The target is a bacterial tetratricopeptide repeat protein: MRYNGFMKRLLILLGLLISTAAFSQQFGAQPSPAEMAKATAELKKFERDYKTAKAAYTKAPKNPKARDKFEEAATKYGHASMESPALPAKVKYRQALRIYREVLKINPNNPVAKKESDMMIAIYKQMGRPIPK

The starting binder is an antibody Fv, with VH and VL each numbered sequentially: VH: QVQLQESGPGLVKPSETLSLTCSVSGASNSLAFLIWIRQPAGKGLEWIGRFLDPYLTEYNPSLRSRVTMSVDTSKNQFSLKLTSVTAADTAVYYCARQEVIIVPGELKDYWGQGTLVTVSS VL: DIQMTQSPATLSASVGDRVSITCRASQSVSDYLAWYQQKPGKAPKLLIYKASTLQSGVPSRFSGSGSGSEFTLTISSLQPDDFAIYYCQQQSSDHLTFGQGTKVEIK

This is the structural model for those sequences.
């Protein structure tokens, strides 16, 4: 999978109302209640697609279509988790890394999962923080 | 070559908002921490905060209620706002960029030259 | 928050001297400690990161040691260019705190 220009991440900053350890969102204006509700619904759709594809893959692990759909849905859900204001910072990073590791178990060469998991591991190492399992 | 330059008003009235922008030129697309630091005249360095788009933002707890940071990737700029300023906020303000080491190698650590902001009536 | 305490506050030395500055953290920061040099009117310059890794372009007379809660910056043979203020900074927590600084001045 490759990125292109209109896949730019949406930036939302949730600054002054959280502890420093829990803070991380796309920055800019704090999301309105309506924007937060939209973000929550959007993330739920990615989660549903991921769970559906994972169940189908689990039932038919040798089916290439089921594997490809799971890989795609998991990659999208991992990325959406990273960008969503609907998840607290501690939750989103741990969740995204867990999902990317699932992708890498079935395709070690997935370019998005490898690049983003390597970046997240490097970030945790540079901050001196335990790498989530 | 990477260069950082702070810009903004040098004088801010008490109770108003201090607003600064850091322009970044020559930088790679590497993932990087974007950082604000300040230094009152004749005093030590005080870390204000950092962010790593889109992964995290961290603020100095003593300033947190008054600080907002933002980025405009289309302009290669990042910004600091500090609300409700007092004379205690008079300082030289620095922006900095520290790249994340993904492949073992040297740490890329860049600072602006600093800009004095005076809070006075 | 992790408090960083440097000693001494001021160090008077002559060119050629071996000088050491210590930095103590109120709790362990592992090896996530940096040393900066600042000259009057200039931005801080990174000398050492990860407690002991010398930044590219920094003279080899600078070295860092320590881990956990106690760290030392050593200048093996002080040069005229080294008269400056030195800061340690812990980089382990979500509030990256500096020490209060050590001024190295000519004796």
């Amino acid at each position: 999978m490759r990125y292109n220009g209109f896949m730019k991440r949406l930036l939302i900053l949730l600054g002054l109302l959280i502890s420093t350890a829990a803070f991380s969102q796309q920055f800019g204006a704090q999301p309105s209640p309506a924007e937060m509700a939209k973000a929550t619904a959007e993330l739920k759709k990615f989660e549903r697609d991921y769970k559906t594809a994972k169940a189908a893959y689990t039932k038919a692990p040798k089916n290439p279509k089921a594997r490809d759909k799971f890989e795609e849905a998991a990659t999208k859900y991992g990325h959406a988790s990273m960008e969503s204001p609907a998840l607290p910072a501690k939750v989103k990073y741990r969740q995204a890394l867990r999902i990317y590791r699932e992708v890498l178990k079935i395709n070690p060469n997935n370019p998005v999962a490898k690049k983003e998991s390597d970046m997240m591991i490097a970030i945790y190492k540079q901050m001196g923080r335990p790498i989530p399992k | 070559q990477v260069q950082l330059q702070e810009s903004g008003p040098g004088l801010v009235k008490p109770s108003e908002t201090l607003s600064l922008t850091c322009s970044v030129s020559g930088a790679s697309n590497s993932l990087a921490f974007l950082i604000w630091i300040r230094q009152p005249a004749g005093k030590g360095l005080e870390w204000i905060g950092r962010f790593l788009d889109p992964y995290l933002t961290e603020y100095n707890p003593s300033l947190r209620s008054r600080v907002t940071m933002s980025v405009d990737t289309s302009k290669n700029q990042f910004s600091l706002k500090l609300t409700s300023v007092t004379a205690a906020d008079t300082a030289v303000y620095y922006c900095a960029r520290q790249e994340v080491i993904i492949v073992p190698g040297e740490l890329k650590d860049y600072w602006g030259q600093g800009t004095l902001v005076t809070v006075s009536s | 928050d992790i408090q960083m305490t440097q000693s001494p506050a001021t160090l008077s030395a002559s060119v050629g001297d071996r000088v050491s500055i210590t930095c103590r953290a109120s709790q362990s920061v592992s090896d996530y400690l940096a040393w900066y040099q600042q000259k009057p009117g200039k931005a801080p310059k990174l000398l050492i990161y990860k407690a002991s890794t010398l930044q590219s372009g920094v003279p080899s007379r600078f070295s860092g040691s320590g881990s956990g809660s106690e760290f030392t910056l050593t200048i093996s043979s002080l040069q005229p260019d080294d008269f400056a203020i030195y800061y340690c900074q812990q980089q382990s927590s979500d509030h990256l705190t500096f020490g209060q600084g050590t001024k190295v001045e000519i004796k």

All structures and changes in binding described here come from computation, not from experiment.

## VH 55, 99 and 107

VH Y55 rests against target M82, Y93, M119 and I123, its backbone hydrogen-bonding to Y93. VH E99 makes a backbone hydrogen bond to target Q126, which VH L107 only grazes. What happens with Y55V, E99Y and L107P?

The variant ranks worse than the start and cannot be placed reliably on the target. Proline might distort CDR-H3, but no single mutation can be blamed.

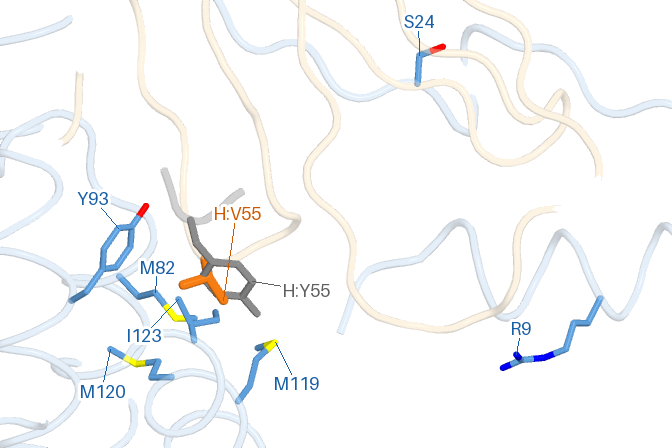
VH Y55V near target M82, Y93, M119 and I123, with the old side chain gray, the new one orange and the target blue. In every panel, a dashed line is a polar contact in that particular model; the text goes by what most predictions agree on, which may be fewer bonds.

## VH 55, 56 and 57

VH L56 lies against target Y93 and M127, with a backbone hydrogen bond to Y93, while T57 has no lasting contact. How does the start fare with VH Y55W, L56R and T57R?

The modelled interaction gets weaker. No dependable pose emerges, perhaps because added bulk and charge suit this largely hydrophobic patch poorly.

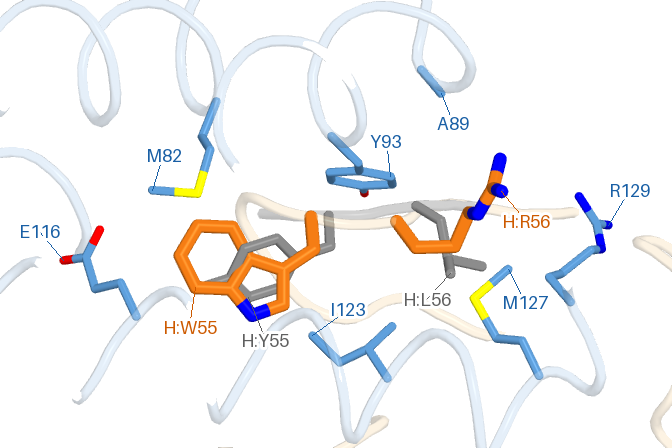
VH Y55W and L56R near target M82, Y93, I123 and M127.

## VH 57 and VL 32

VL Y32 hydrogen-bonds to the backbone of target K125 and leans on G128. What if VL Y32E joins T57V at the free VH position?

The ranking hardly moves, so the start stays. VL E32 meets target M127 and G128 but loses the hydrogen bond. VH V57 reaches target F27, and VH P54 and Y55 pick up target E83 and E116. Gains and losses may cancel.

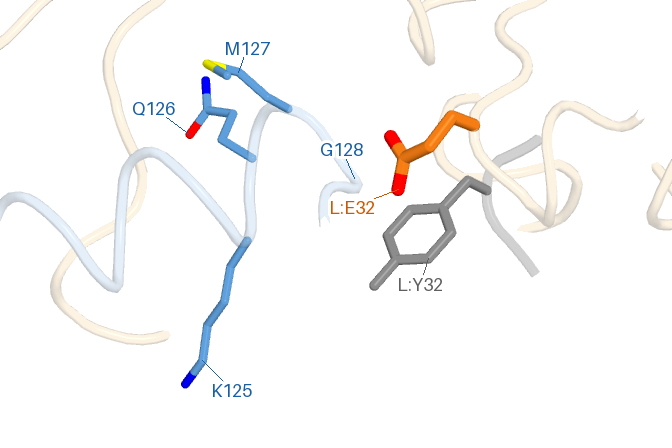
VL Y32E beside target K125, M127 and G128.

## VH 56 and 57

How do VH L56N and T57M compare, replacing the leucine against target Y93 and M127 and its idle neighbor?

This variant is inferior by the score, and its placement is uncertain. As with arginine, a polar residue at VH 56 may sacrifice useful hydrophobic contact, though position 57 changes both times.

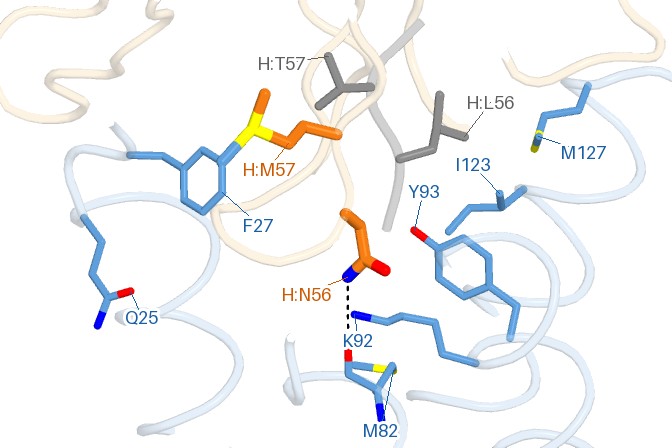
VH L56N and T57M near target F27, Y93 and M127.

## VH 53 and 55

VH D53 sits against target F27, and Y55 covers target M82, Y93, M119 and I123. What comes of D53L with Y55G?

The modelled interaction gets stronger, making this the best design so far. The binder shifts, with VH L53 meeting target L14 and Y93, and G55 just brushing target A89, K92 and Y93. Glycine may free the loop to present leucine, a better partner than aspartate for nonpolar groups.

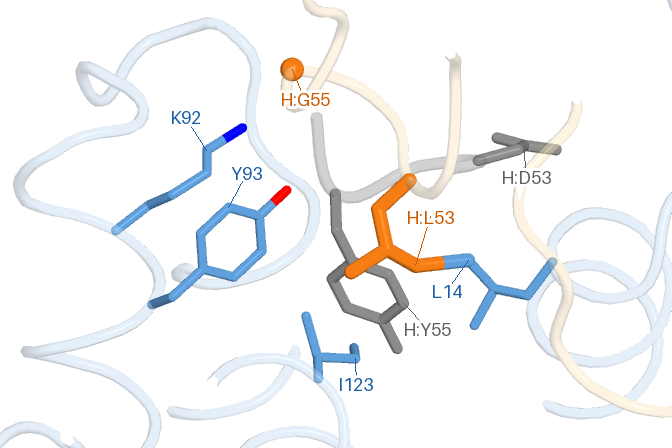
VH Y55G and D53L near target L14, K92 and Y93, with the old binder laid onto the new pose.

## VH 29 and 107, VL 94

VH N29 now skims target G15 and L17, VH L107 target Q126, and VL D94 target R129. What do N29T, L107W and D94N do at these margins?

They rank worse than the best design so far and leave the pose unresolved. Such faint original contacts do not explain the loss.

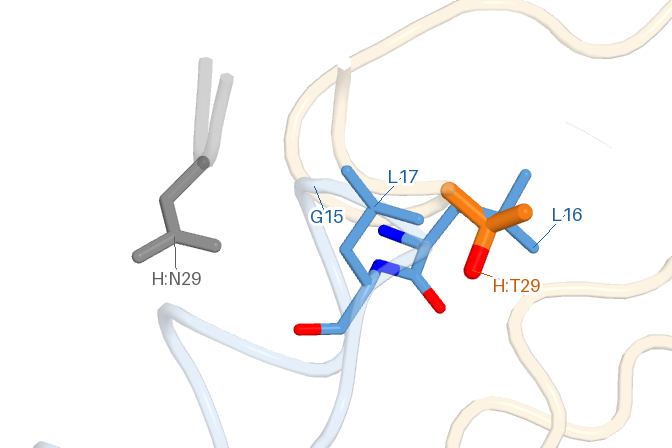
VH N29T near target G15, L16 and L17, with the variant laid onto the earlier design's pose.

## VH 31 and VL 94

VH L31 nestles against target L14, M119 and I123, and VL D94 lies at the edge of target R129. What about L31Y with D94E?

The modelled interaction is essentially unchanged, and neither mutation is kept. VH Y31 trades target I123 for L11, apparently an even exchange, while VL E94 still only grazes R129.

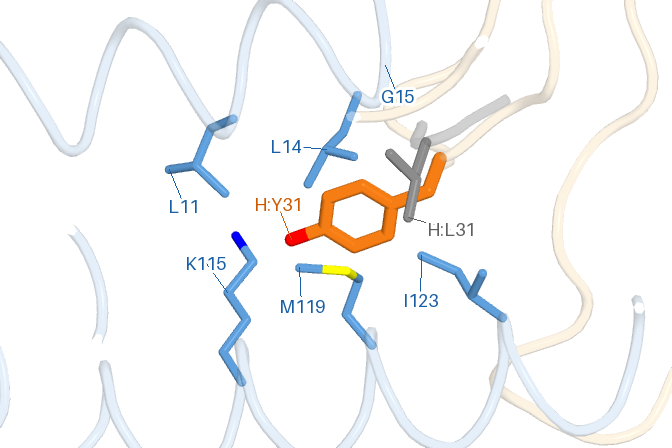
VH L31Y among target L11, L14, M119 and I123.

## VH 98 and 109, VL 92

VH Q98 hydrogen-bonds to target Q126, VH D109 has no regular partner, and VL S92 brushes target M127 and G128. Where do Q98E, D109Y and S92R lead?

The variant is superior by the score, and all three carry forward. In a shifted pose, VH E98 keeps the bond to Q126 and Y109 stays clear of the target. VL R92 hydrogen-bonds to the G128 backbone, so its longer reach may contribute.

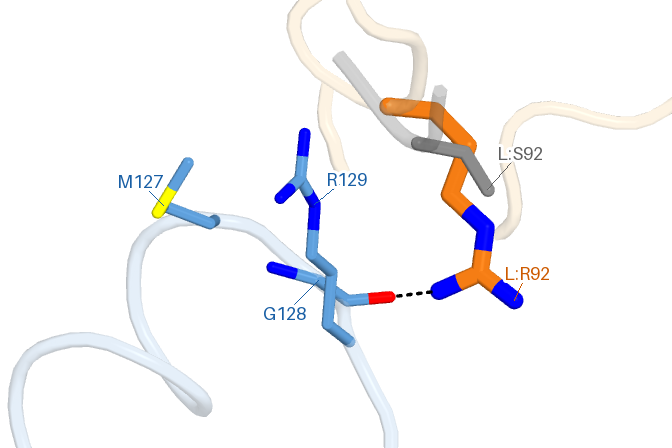
VL S92R beside target M127, G128 and R129.

## VH 52 and 107

VH L52 presses on target I123, while L107 remains marginal to target Q126. What follows from L52R and L107R?

The modelled interaction gets much weaker, with no trustworthy pose. A likely difficulty is putting a positive charge at VH 52, beside hydrophobic target I123 and M127 and near positive R129.

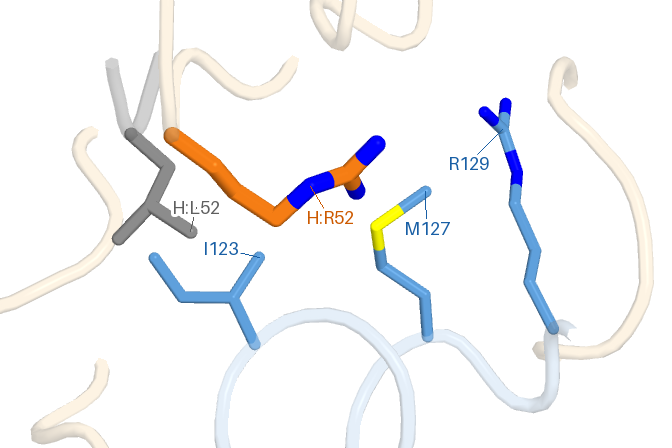
VH L52R near target I123, M127 and R129.

## VH 52 and VL 94

Suppose instead that the leucine on target I123 undergoes VH L52I, with VL D94E at the fringe of target R129. How does that rank?

It ranks better and becomes the best design so far. The pose adjusts: VH I52 moves to target M127, VH F33 and L53 take up I123, and the VL S93 backbone hydrogen-bonds to R129. VL E94 remains peripheral and brought no gain alongside L31Y, so isoleucine's branched shape is the likelier cause.

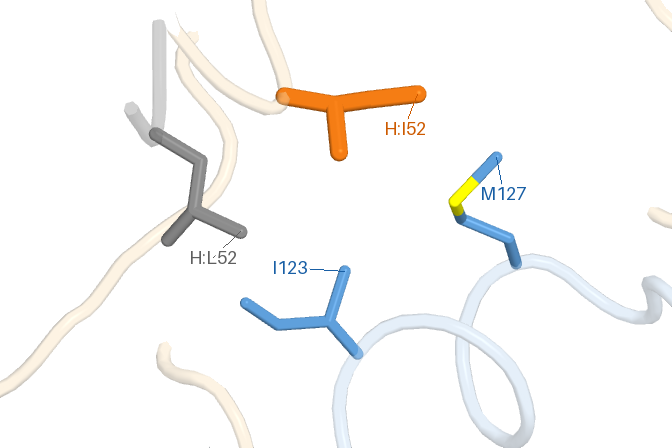
VH L52I with target I123 and M127.

## VH 33 and 51

VH F33 spans target I123, Q126 and M127, and VH F51 touches target F27. What happens when F33L and F51M remove both rings?

The variant ranks about level and is set aside. Of those partners, VH L33 retains only M127, while M51 keeps F27. The binder shifts and VH V71 loses its backbone bond to F27, but new contacts may compensate: VH I52 on target I123, L56 on target Y124, and R50 bonding to the M127 backbone.

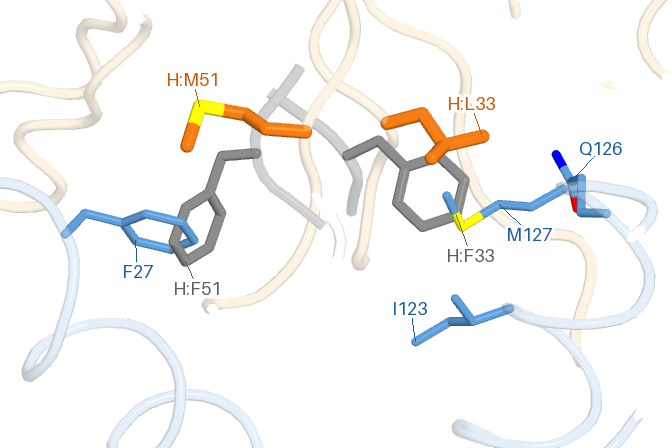
VH F33L and F51M with target F27, I123, Q126 and M127.

## VH 50 and VL 32

VH R50 lies near the like charge of target R129, and VL Y32 still engages target K125 and G128. What is the effect of R50T with Y32H?

The result is inferior by the score. VH T50 has no lasting contact, and VL H32 keeps only G128. As the binder moves, hydrogen bonds from VH V71 to target F27 and VL S93 to R129 also disappear. These losses may outweigh any relief from repulsion.

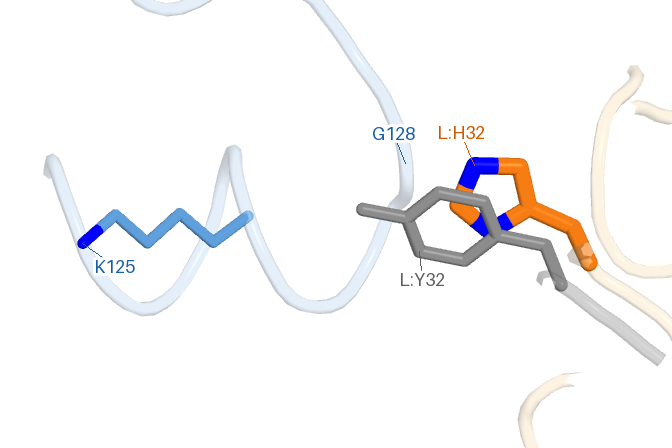
VL Y32H beside target K125 and G128.

## VH 33 and 52, VL 32

VH F33 and I52 share target M127, and VL Y32 bonds to the target K125 backbone. How do F33W, I52W and Y32F fare?

They rank far worse, and the binder finds no convincing position. Two tryptophans may crowd the same stretch of helix, while phenylalanine lacks tyrosine's hydrogen-bonding hydroxyl.

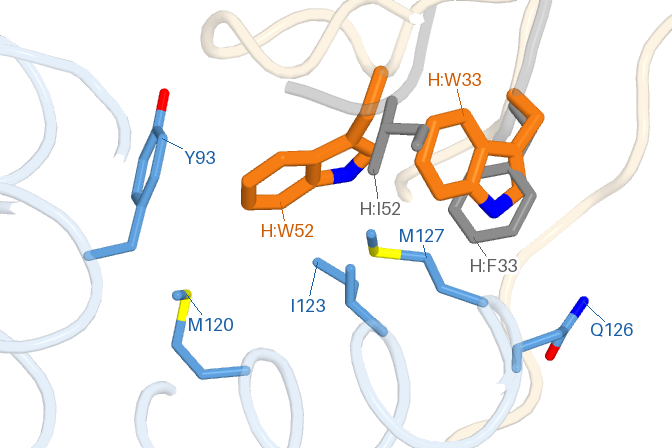
VH I52W and F33W near target I123, Q126 and M127, with the variant laid onto the earlier design's pose.

## VH 29, 31 and 107

By now VH N29 has no steady partner, L31 touches target I123, and L107 still skims target Q126. What do N29F, L31Y and L107K bring?

The modelled interaction gets much stronger, and all three are kept. In a shifted pose, VH Y31 lies against target F27, M82 and M119 and hydrogen-bonds to E83. VH L53 gains M119 and P54 gains E83, though VL Y32 loses its bond to target K125. With VH F29 and K107 making little or no contact, tyrosine is the probable contributor. Its earlier neutral showing suggests that it needs the right surroundings.

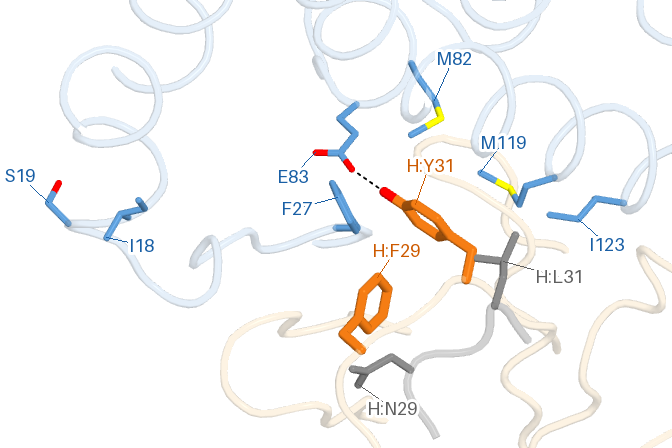
VH L31Y and N29F with target F27, M82, E83 and M119.

## VH 31 and 51

With VH Y31 contacting target F27, M82, E83 and M119, and VH F51 also on F27, what comes of Y31I and F51L?

The variant ranks far worse and is dropped. VH I31 touches target F23 and M119 but loses F27, M82 and the E83 bond, and VL S93 lets go of target R129. VH L51 keeps F27. Since methionine was tolerated at 51, losing tyrosine's ring and hydroxyl is the more plausible cause.

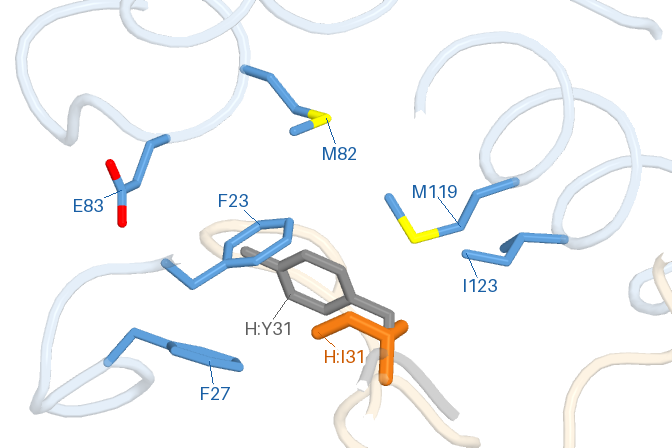
VH Y31I near target F23, F27, M82, E83 and M119.

## What this target wants

The best design overall carries VH N29F, L31Y, L52I, D53L, Y55G, Q98E, L107K and D109Y, with VL S92R and D94E. It ranks far better than the start, and its interface is predicted with confidence: VH: QVQLQESGPGLVKPSETLSLTCSVSGASFSYAFLIWIRQPAGKGLEWIGRFILPGLTEYNPSLRSRVTMSVDTSKNQFSLKLTSVTAADTAVYYCAREEVIIVPGEKKYYWGQGTLVTVSS VL: DIQMTQSPATLSASVGDRVSITCRASQSVSDYLAWYQQKPGKAPKLLIYKASTLQSGVPSRFSGSGSGSEFTLTISSLQPDDFAIYYCQQQRSEHLTFGQGTKVEIK

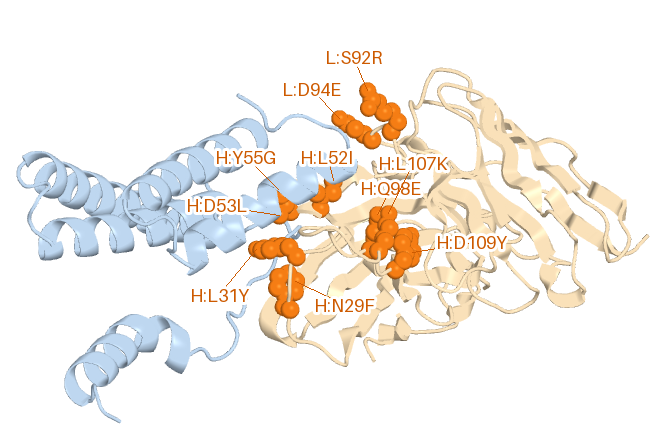
The final complex, with the target pale blue, the binder pale orange and side chains that differ from the start as orange spheres.

The predictions favor hydrophobic cover of target Y93, M119, A122, I123 and M127, supplied by VH F33, I52, L53, V100 and I102, with glycine at VH 55 accompanying L53. At VH 31 they favor tyrosine, whose ring can meet target F27, M82 and M119 while its hydroxyl can reach E83. VH F51 and P54 add nonpolar contact with F27.

Polar contacts surround this core. VH E98 and the backbones of E99 and I101 hydrogen-bond to target Q126, while VH E58 forms a salt bridge with target R129 and the VL S93 backbone bonds to it. VH framework residues 71 to 74 run along target S24 to F27.

The predictions argue against tryptophans crowded into VH 33 and 52, arginine at VH 52, polar replacements for VH L56, and giving up VH Y31 in this setting. Because every mutation came with others, these preferences remain inferences.